The starting design is a 63-residue, four-helix minibinder against a phosphoribulokinase/uridine kinase domain-containing protein from Paenibacillaceae. All structures and binding effects here are computed predictions, with no experiments behind them.

Target: MINLKPLVVGISGYSGVGKSTIIYELSKILGPSVICLFFDDYVSRSDFPVNIKDWIQDGANPNVIKTPILREHLKALVQGRSVIAPISNGWAKEHLDRESIRTINPGKIILLEEPFGREREEIKDLIDIVIYLDVPLEIALARRILDLNKSQELRNDPMVLINLLDHFLIEYLYNGVRDMYFEIGNKIKNNCDTVINATQELAQIIEDIMNYLKDYKVFDCIIRK

Starting design: MKFFSFFFFIFFFSEDQLKWYLKEAGIDLDEESIKELYEEVRKMSDEELLEFLRSLMRYRRRR

Predicted starting complex, target first:
């Protein structure tokens, strides 16, 4: 038990499925032996192709998106070494002090929010399990629109909200974005280790994840305590 | 406050959208200057981009 390698669990699914919320709740339940890493903390918009339309037409290959610091952090944590947390630009801002230097210490389980599952060659050899959180694409879209409409920042500037929504829906419907999500989602789903219905209540999704992981020795050792 | 995943909506924030905001703000830039500005916009965090777009709309109101 003492020398069990950490288990790296990738959590994948469409934007809007609740990946970050699920990871946060799992870490609360399972305690400090679980560490969380988020794709969005290792990438910026400039790490994506300049011409998104061309990238989509060429098949939206996720391998053009590089996260070398994520790779180095995964390697270090798996080897029992601590890392300095990246400056959070995403969901973690709401739950962490983003102005503090924060050390991430090794754990027994690494929950990785990875939207592309194991489809990025740069990190796939470091991911032991990919769990795909499955919702119909239209539900994911509706959840994202609802979240956008609830943004207090945008309520003060509704023309920004209207323009962002108009532009995204035009790209979604007419410029290949829907087809890209469908195709990438299917590829990830076909290459994942398990598919979990994420239209369920959060508690049931968490239970399904825990039931899937219970047969792994490192996970079993955590929950028996 | 829930920070929405800007990645879903502004991952696709395009040069054409930037042109729209500049036009609405009454800012006339040549095409090369727009491309240079877009490269800076691509480096912005979600919060920085939203504030930039909001500032362009406030600049329009002052006119």
């Amino acid at each position: 038990m003492i020398n069990l390698k950490p288990l790296v669990v990738g959590i994948s699914g469409y934007s809007g499925v609740g990946k970050s919320t699920i990871i946060y709740e799992l870490s609360k339940i399972l305690g400090p032996s679980v560490i969380c890493l988020f794709f969005d903390d290792y990438v910026s918009r400039s790490d994506f192709p300049v011409n998104i339309k061309d990238w989509i037409q060429d098949g939206a290959n996720p391998n053009v998106i590089k996260t070398p610091i994520l790779r180095e952090h995964l390697k270090a944590l798996v080897q029992g070494r601590s890392v300095i947390a990246p400056i959070s630009n995403g969901w973690a801002k709401e739950h962490l002090d983003r102005e503090s230097i924060r050390t991430i210490n090794p754990g027994k389980i690494i929950l990785l929010e990875e939207p592309f599952g194991r489809e990025r060659e740069e990190i796939k050899d470091l991911i032991d399990i990919v769990i795909y959180l499955d919702v119909p694409l239209e539900i994911a879209l509706a959840r994202r629109i609802l979240d956008l409409n609830k943004s207090q920042e945008l309520r003060n500037d509704p023309m920004v909200l209207i323009n962002l929504l108009d532009h995204f829906l035009i790209e979604y419907l007419y410029n290949g974005v829907r087809d890209m999500y469908f195709e990438i989602g299917n590829k990830i789903k076909n290459n994942c280790d398990t598919v979990i219905n994420a239209t369920q209540e959060l508690a049931q999704i968490i239970e399904d994840i825990m039931n899937y992981l219970k047969d792994y020795k490192v996970f079993d050792c955590i929950i028996r305590k | 406050m829930k920070f929405f995943s800007f990645f879903f909506f502004i991952f696709f924030f395009s040069e054409d959208q930037l042109k729209w905001y500049l036009k609405e703000a009454g800012i006339d830039l040549d095409e090369e200057s727009i491309k240079e500005l877009y490269e800076e916009v691509r480096k912005m965090s979600d919060e920085e981009l939203l504030e930039f777009l909001r500032s362009l709309m406030r600049y329009r109101r002052r006119r």

In binder helix 1, Phe8 and Phe9 settle into a largely hydrophobic patch around target Leu141, Ile145 and Phe168. Helix 2 lies along target Asn163 and His167, helix 3 meets target Arg45 and Val50, and helix 4 reaches target Asp157. Each variant mutates the parent sequence, the best binder design so far.

## R54L and M57Q

In helix 4, Arg54 forms a salt bridge with target Asp157, and Met57 grazes target Val160. What do R54L and M57Q do?

Result: The pair is predicted to be neutral and is not kept. Both new side chains rest on target Asp157 and Val160, and the binder shifts. New contacts may offset the loss of the salt bridge and of hydrogen bonds to target Asn163.

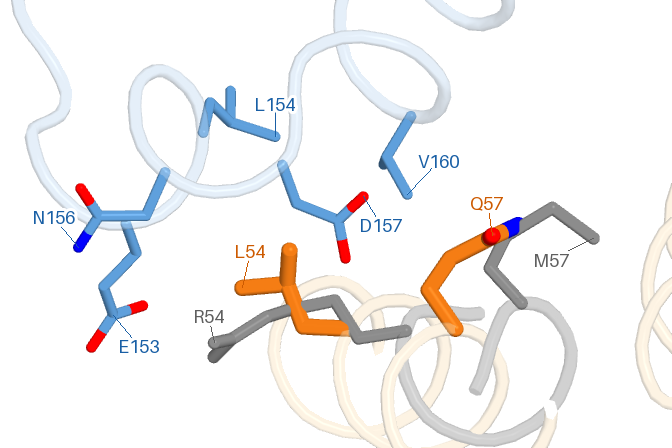
R54L and M57Q near target Asp157 and Val160, with old side chains gray, new ones orange and target residues blue. Each close-up shows one of several predicted models, with close polar atoms joined by dashes; some don't hold up in repeat predictions, and the text doesn't count them.

## F7E

Phe7 in helix 1 lightly touches target Asp40. How does F7E fare?

Result: It is predicted to be tolerated, and the parent sequence stays. Glu7 sits near the like charge of target Asp40, but the position seems too peripheral for that to matter much.

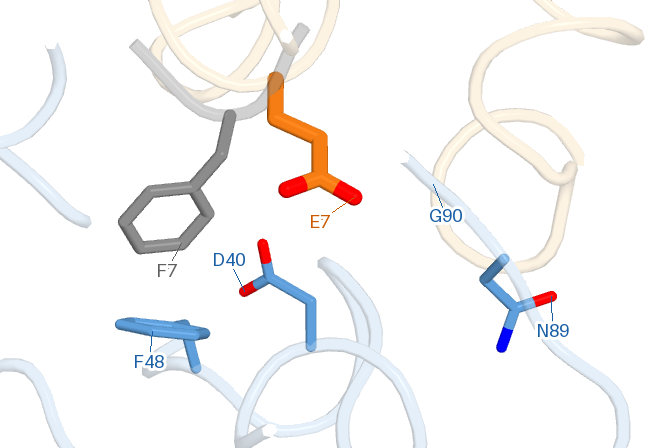
F7E beside target Asp40, Phe48 and Asn89.

## F3S, F4K and Y21W

Loop residue Phe3 has no stable contact, Phe4 in helix 1 leans on target Leu148 and Ser151, and Tyr21 in helix 2 meets target Val160 and hydrogen-bonds to Asn163. What follows from F3S, F4K and Y21W?

Result: This variant is expected to be a stronger binder and becomes the parent sequence. In a shifted pose, Trp21 spans target Val160, Asn163 and Leu164 and hydrogen-bonds to His167, while binder Ser3 and Lys4 make only glancing contacts. The larger ring plausibly helps, though its contribution is not isolated.

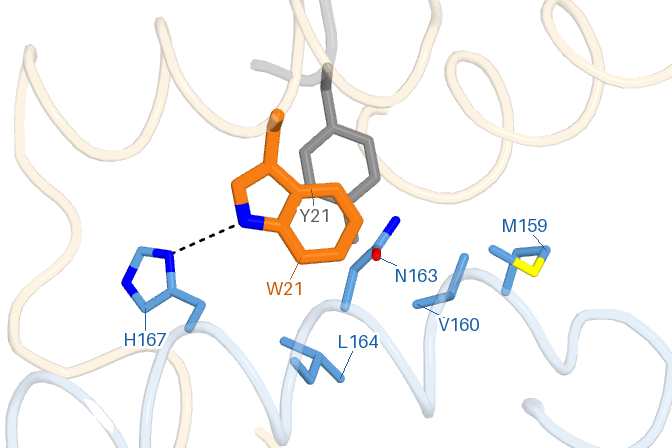
Y21W among target Val160, Asn163, Leu164 and His167.

## K4F and W21F

Lys4 skims target Ser20, Asp40 and Arg144, while Trp21 reaches from target Val160 to His167. What happens with K4F and W21F?

Result: They are predicted to weaken binding and are dropped. The binder moves, Phe4 makes only faint contacts, and Phe21 retains just target Asn163. A smaller ring lacking a hydrogen-bond donor may explain part of the loss.

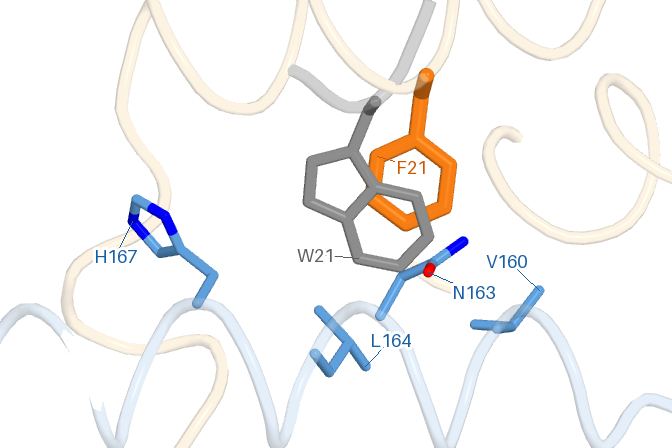
W21F facing target Val160, Asn163, Leu164 and His167.

## F8E, F11K and F12G

Phe8 nestles among target Ser15, Leu141, Arg144, Phe168 and Tyr181. In the following loop, Phe11 touches target Phe48, and Phe12 target Ile52 and Val177. What do F8E, F11K and F12G bring?

Result: The set is predicted to be severely damaging and is discarded. The binder cannot be placed reliably, so its contacts are unknown. Putting a charge in a hydrophobic pocket and removing the Phe12 ring are both plausible causes.

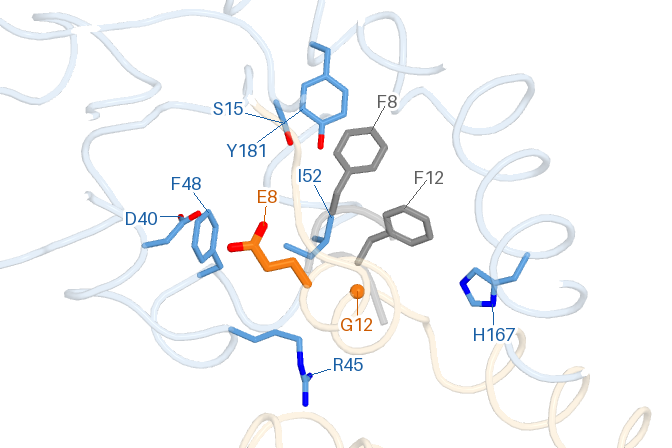
F12G and F8E, laid onto the earlier design's pose, near target Ser15, Phe48, Ile52 and Tyr181.

## Q17R, W20K and L50M

In helix 2, Gln17 hydrogen-bonds to target His167, and Trp20 covers target Asn163, Asp166 and His167. Leu50 in helix 4 brushes target Glu153, Leu154 and Val160. How do Q17R, W20K and L50M fare?

Result: They are predicted to be deleterious and are not kept. Arg17 preserves the hydrogen bond and Met50 rests on target Leu154, but Lys20 finds no lasting partner. Losing the aromatic face at position 20 may be the main cost.

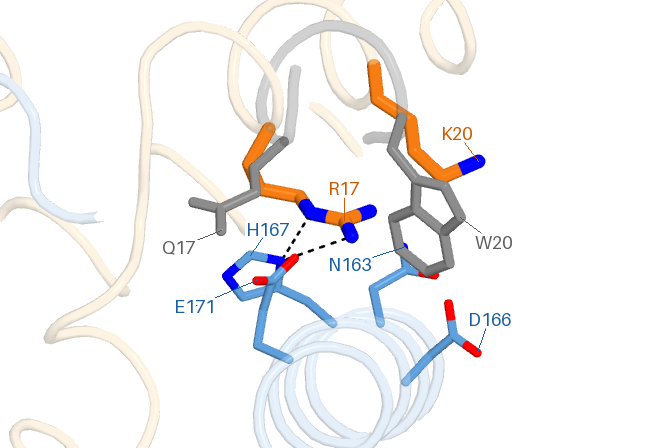
Q17R and W20K near target Asn163, Asp166, His167 and Glu171.

## K4E and W21I

Lys4 sits loosely by target Ser20, Asp40 and Arg144, and Trp21 lies across target Val160, Asn163 and Leu164. What about K4E and W21I?

Result: This variant is expected to be a weaker binder and is set aside. No dependable pose emerges, so contacts cannot explain the outcome.

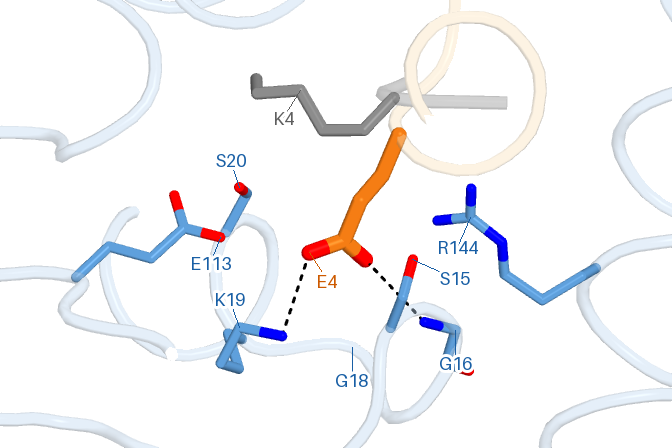
K4E near target Lys19, Ser20, Glu113 and Arg144.

## W21N

Trp21 combines broad packing around target Leu164 with a hydrogen bond to target His167. What does W21N do alone?

Result: It is predicted to weaken binding, so tryptophan stays. Asn21 hydrogen-bonds to target Asn163 but gives up the ring's other partners. This suggests that a small polar group cannot replace a broad surface over target Val160 and Leu164.

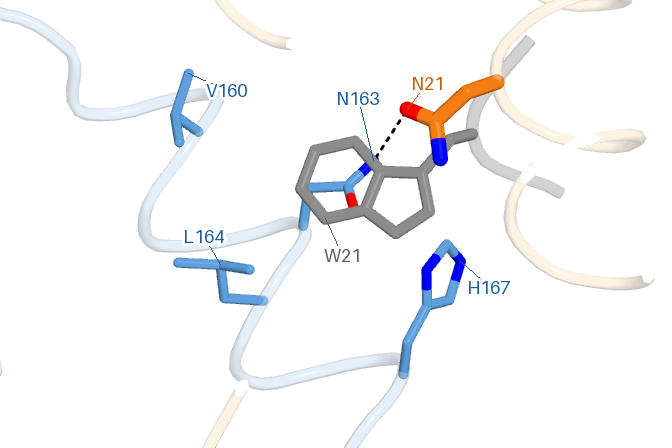
W21N beside target Val160, Asn163, Leu164 and His167.

## F7L, F8I and R42A

Phe7 grazes target Arg45, Phe8 fills the pocket by target Phe168, and Arg42 in helix 3 leans on target Val50. What comes of F7L, F8I and R42A?

Result: The combination is predicted to be damaging and is dropped. Leu7 has no persistent contact, Ile8 reaches only target Arg144, and Ala42 makes a backbone hydrogen bond with target Ser46. An underfilled pocket is a likely contributor.

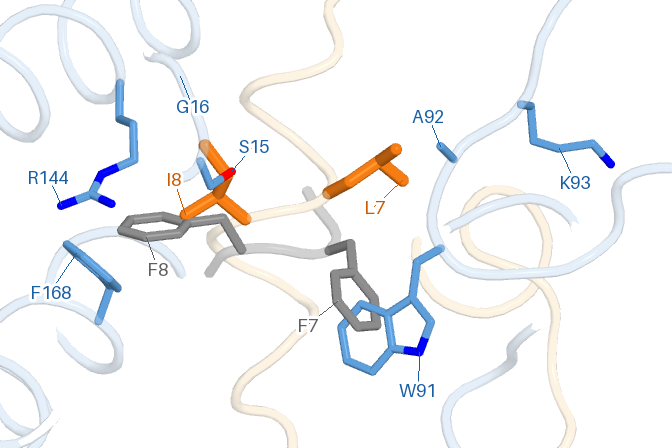
F8I and F7L near target Ser15, Trp91, Arg144 and Phe168.

## F11K and W20F

Phe11 rests on target Phe48, and Trp20 on target Asn163, Asp166 and His167. How do F11K and W20F fare?

Result: They are predicted to be advantageous and enter the parent sequence. Lys11 still lies against target Phe48, and Phe20 keeps target Asn163 and His167. A smaller ring apparently suffices, but the contacts do not explain the gain.

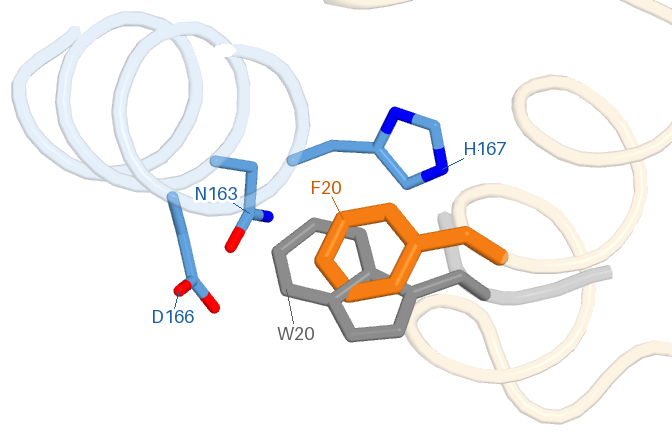
W20F against target Asn163, Asp166 and His167.

## Q17S

Gln17 now touches target His167 without a hydrogen bond. What does Q17S change?

Result: It is predicted to strengthen binding and is carried forward. Ser17 restores the hydrogen bond, perhaps because its short side chain suits the spacing. Binder Phe12 also gains contact with target Tyr181, and binder Glu24 with target Asn163.

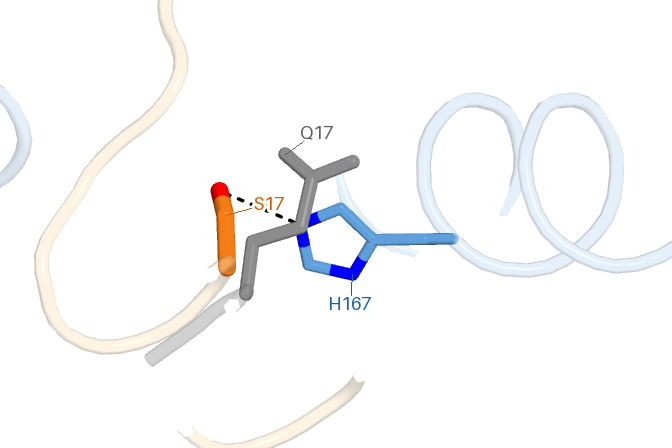
Q17S next to target His167.

## F8S and F9V

Phe8 occupies the pocket by target Tyr181, while Phe9 contacts target Arg144, Ile145, Leu148, Leu165 and Phe168. What happens with F8S and F9V?

Result: The pair is predicted to be deleterious and is discarded. Ser8 hydrogen-bonds to target Arg144, and Val9 touches only target Phe168. These small side chains probably leave much of the hydrophobic patch uncovered.

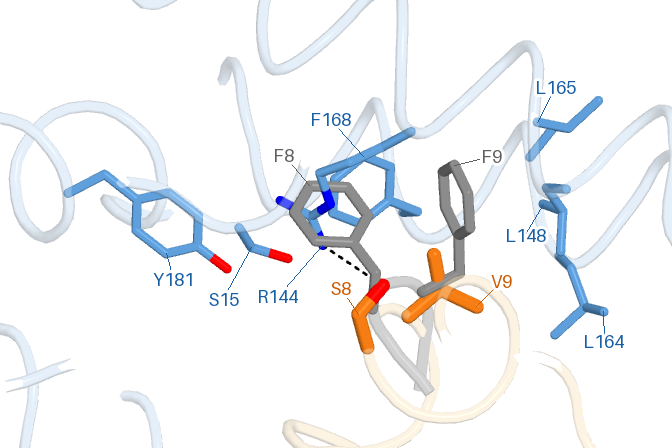
F9V and F8S among target Arg144, Leu148, Phe168 and Tyr181.

## S17R, L49I and R54A

Ser17 hydrogen-bonds to target His167. In helix 4, Leu49 meets target Arg45, and Arg54 forms salt bridges with target Glu153 and Asp157. What do S17R, L49I and R54A do?

Result: This variant is expected to be a much weaker binder and is not kept. Arg17 holds target His167 and pairs with Glu171, Ile49 retains target Arg45, and Ala54 merely skims target Val160. Losing the charge at position 54 may matter, though the contacts do not account for so large a drop.

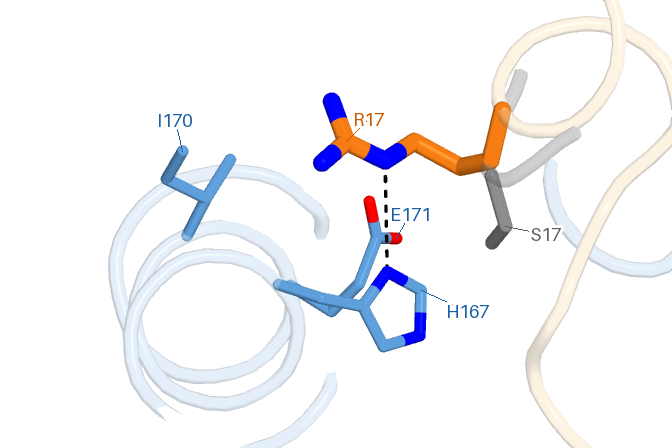
S17R near target His167, Ile170 and Glu171.

## M1A, F6L and L50P

The terminal Met1 brushes target Thr21 and Asp147, Phe6 in helix 1 sits on target Leu164, and Leu50 grazes target Glu153, Leu154 and Val160. What follows from M1A, F6L and L50P?

Result: They are predicted to weaken binding and are dropped. Leu6 keeps target Leu164, while binder Ala1 and Pro50 have no stable partners. Proline, lacking a backbone hydrogen-bond donor, may disturb helix 4.

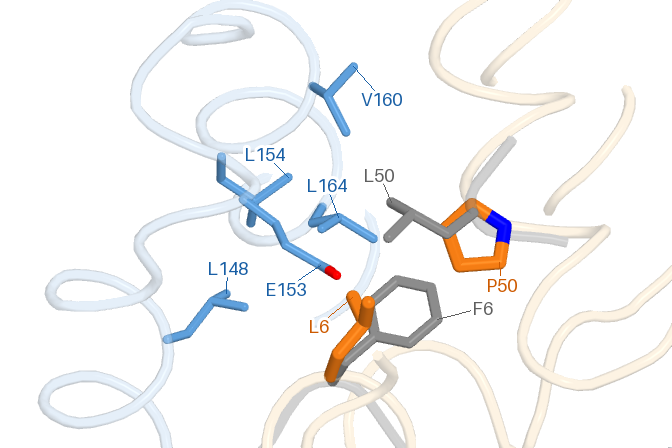
F6L and L50P near target Glu153, Leu154, Val160 and Leu164.

## F6A, I10E and F13L

Phe6 contacts target Leu164, Ile10 in helix 1 rests on target Arg45, and loop residue Phe13 skims target Arg45 and Ile52. How do F6A, I10E and F13L fare?

Result: The set is predicted to be strongly deleterious and is discarded. The binder shifts: Ala6 loses contact, Glu10 pairs with target Arg144, Leu13 brushes target Arg45, and Ser5 loses its hold on the target. The new salt bridge seems a poor exchange for hydrophobic packing.

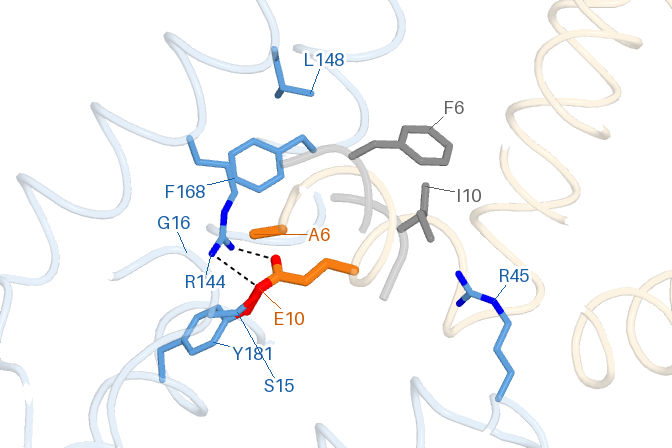
I10E and F6A near target Arg45, Arg144, Leu148 and Phe168.

## K2L, F7E and R54K

Loop residue Lys2 and helix 1 residue Phe7 lack lasting contacts, while Arg54 pairs with target Glu153 and Asp157. What do K2L, F7E and R54K bring?

Result: They are predicted to be beneficial and are kept. Leu2 grazes target Glu153, Glu7 again neighbors target Asp40, and Lys54 lies against target Val160 while keeping the salt bridge to Glu153. F7E alone appeared neutral in an earlier parent sequence, so the other mutations may contribute more, but neither is isolated.

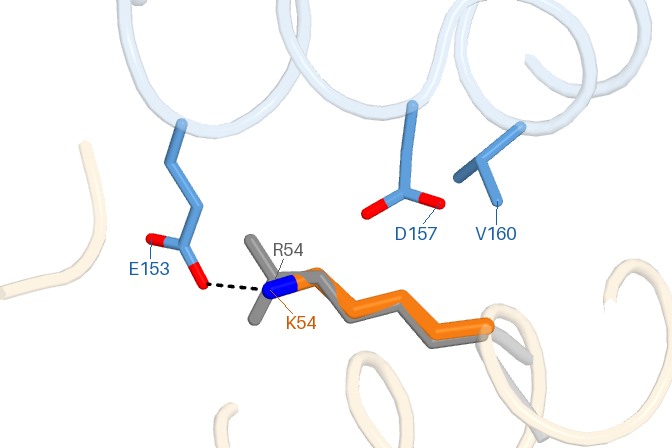
R54K beside target Glu153, Asp157 and Val160.

## What does this target want from a binder?

The best design carries K2L, F3S, F4K, F7E, F11K, Q17S, W20F, Y21W and R54K. It is expected to be a much stronger binder than the starting design, and its modelled interface is confident.

Final design: MLSKSFEFFIKFFSEDSLKFWLKEAGIDLDEESIKELYEEVRKMSDEELLEFLKSLMRYRRRR

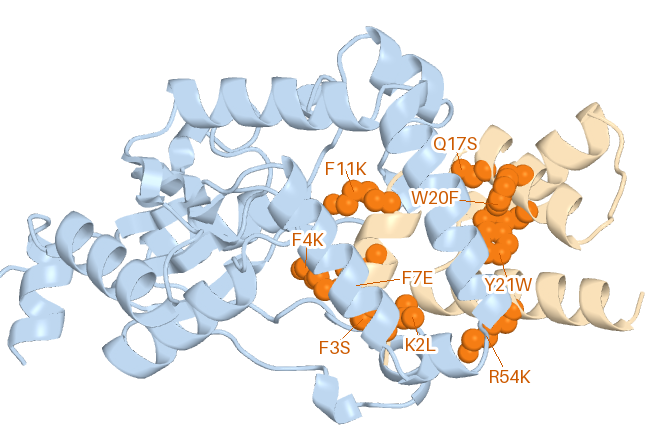
The final complex, with the target pale blue, the binder pale orange and side chains that differ from the start as orange spheres.

The predictions favor large aromatics at binder positions 8, 9 and 12, covering the hydrophobic surface around target Phe168, Tyr181 and Ile52, with nonpolar support at positions 6 and 10. Along target Val160 to His167, they favor serine at binder position 17, a phenyl ring at 20 and tryptophan at 21.

Complementary charges surround this core in the model: binder Lys4 with target Asp40 and Glu113, Asp16 with target Lys53, Asp46 with target Arg45, and Lys54 with target Glu153. Binder positions 7 and 11 accept charged residues, and position 54 may also accept leucine.

The predictions disfavor shrinking or charging the hydrophobic core and replacing Trp21. Arginine at 17, lysine at 20, proline at 50 and alanine at 54 also look risky, although each appears only alongside other mutations.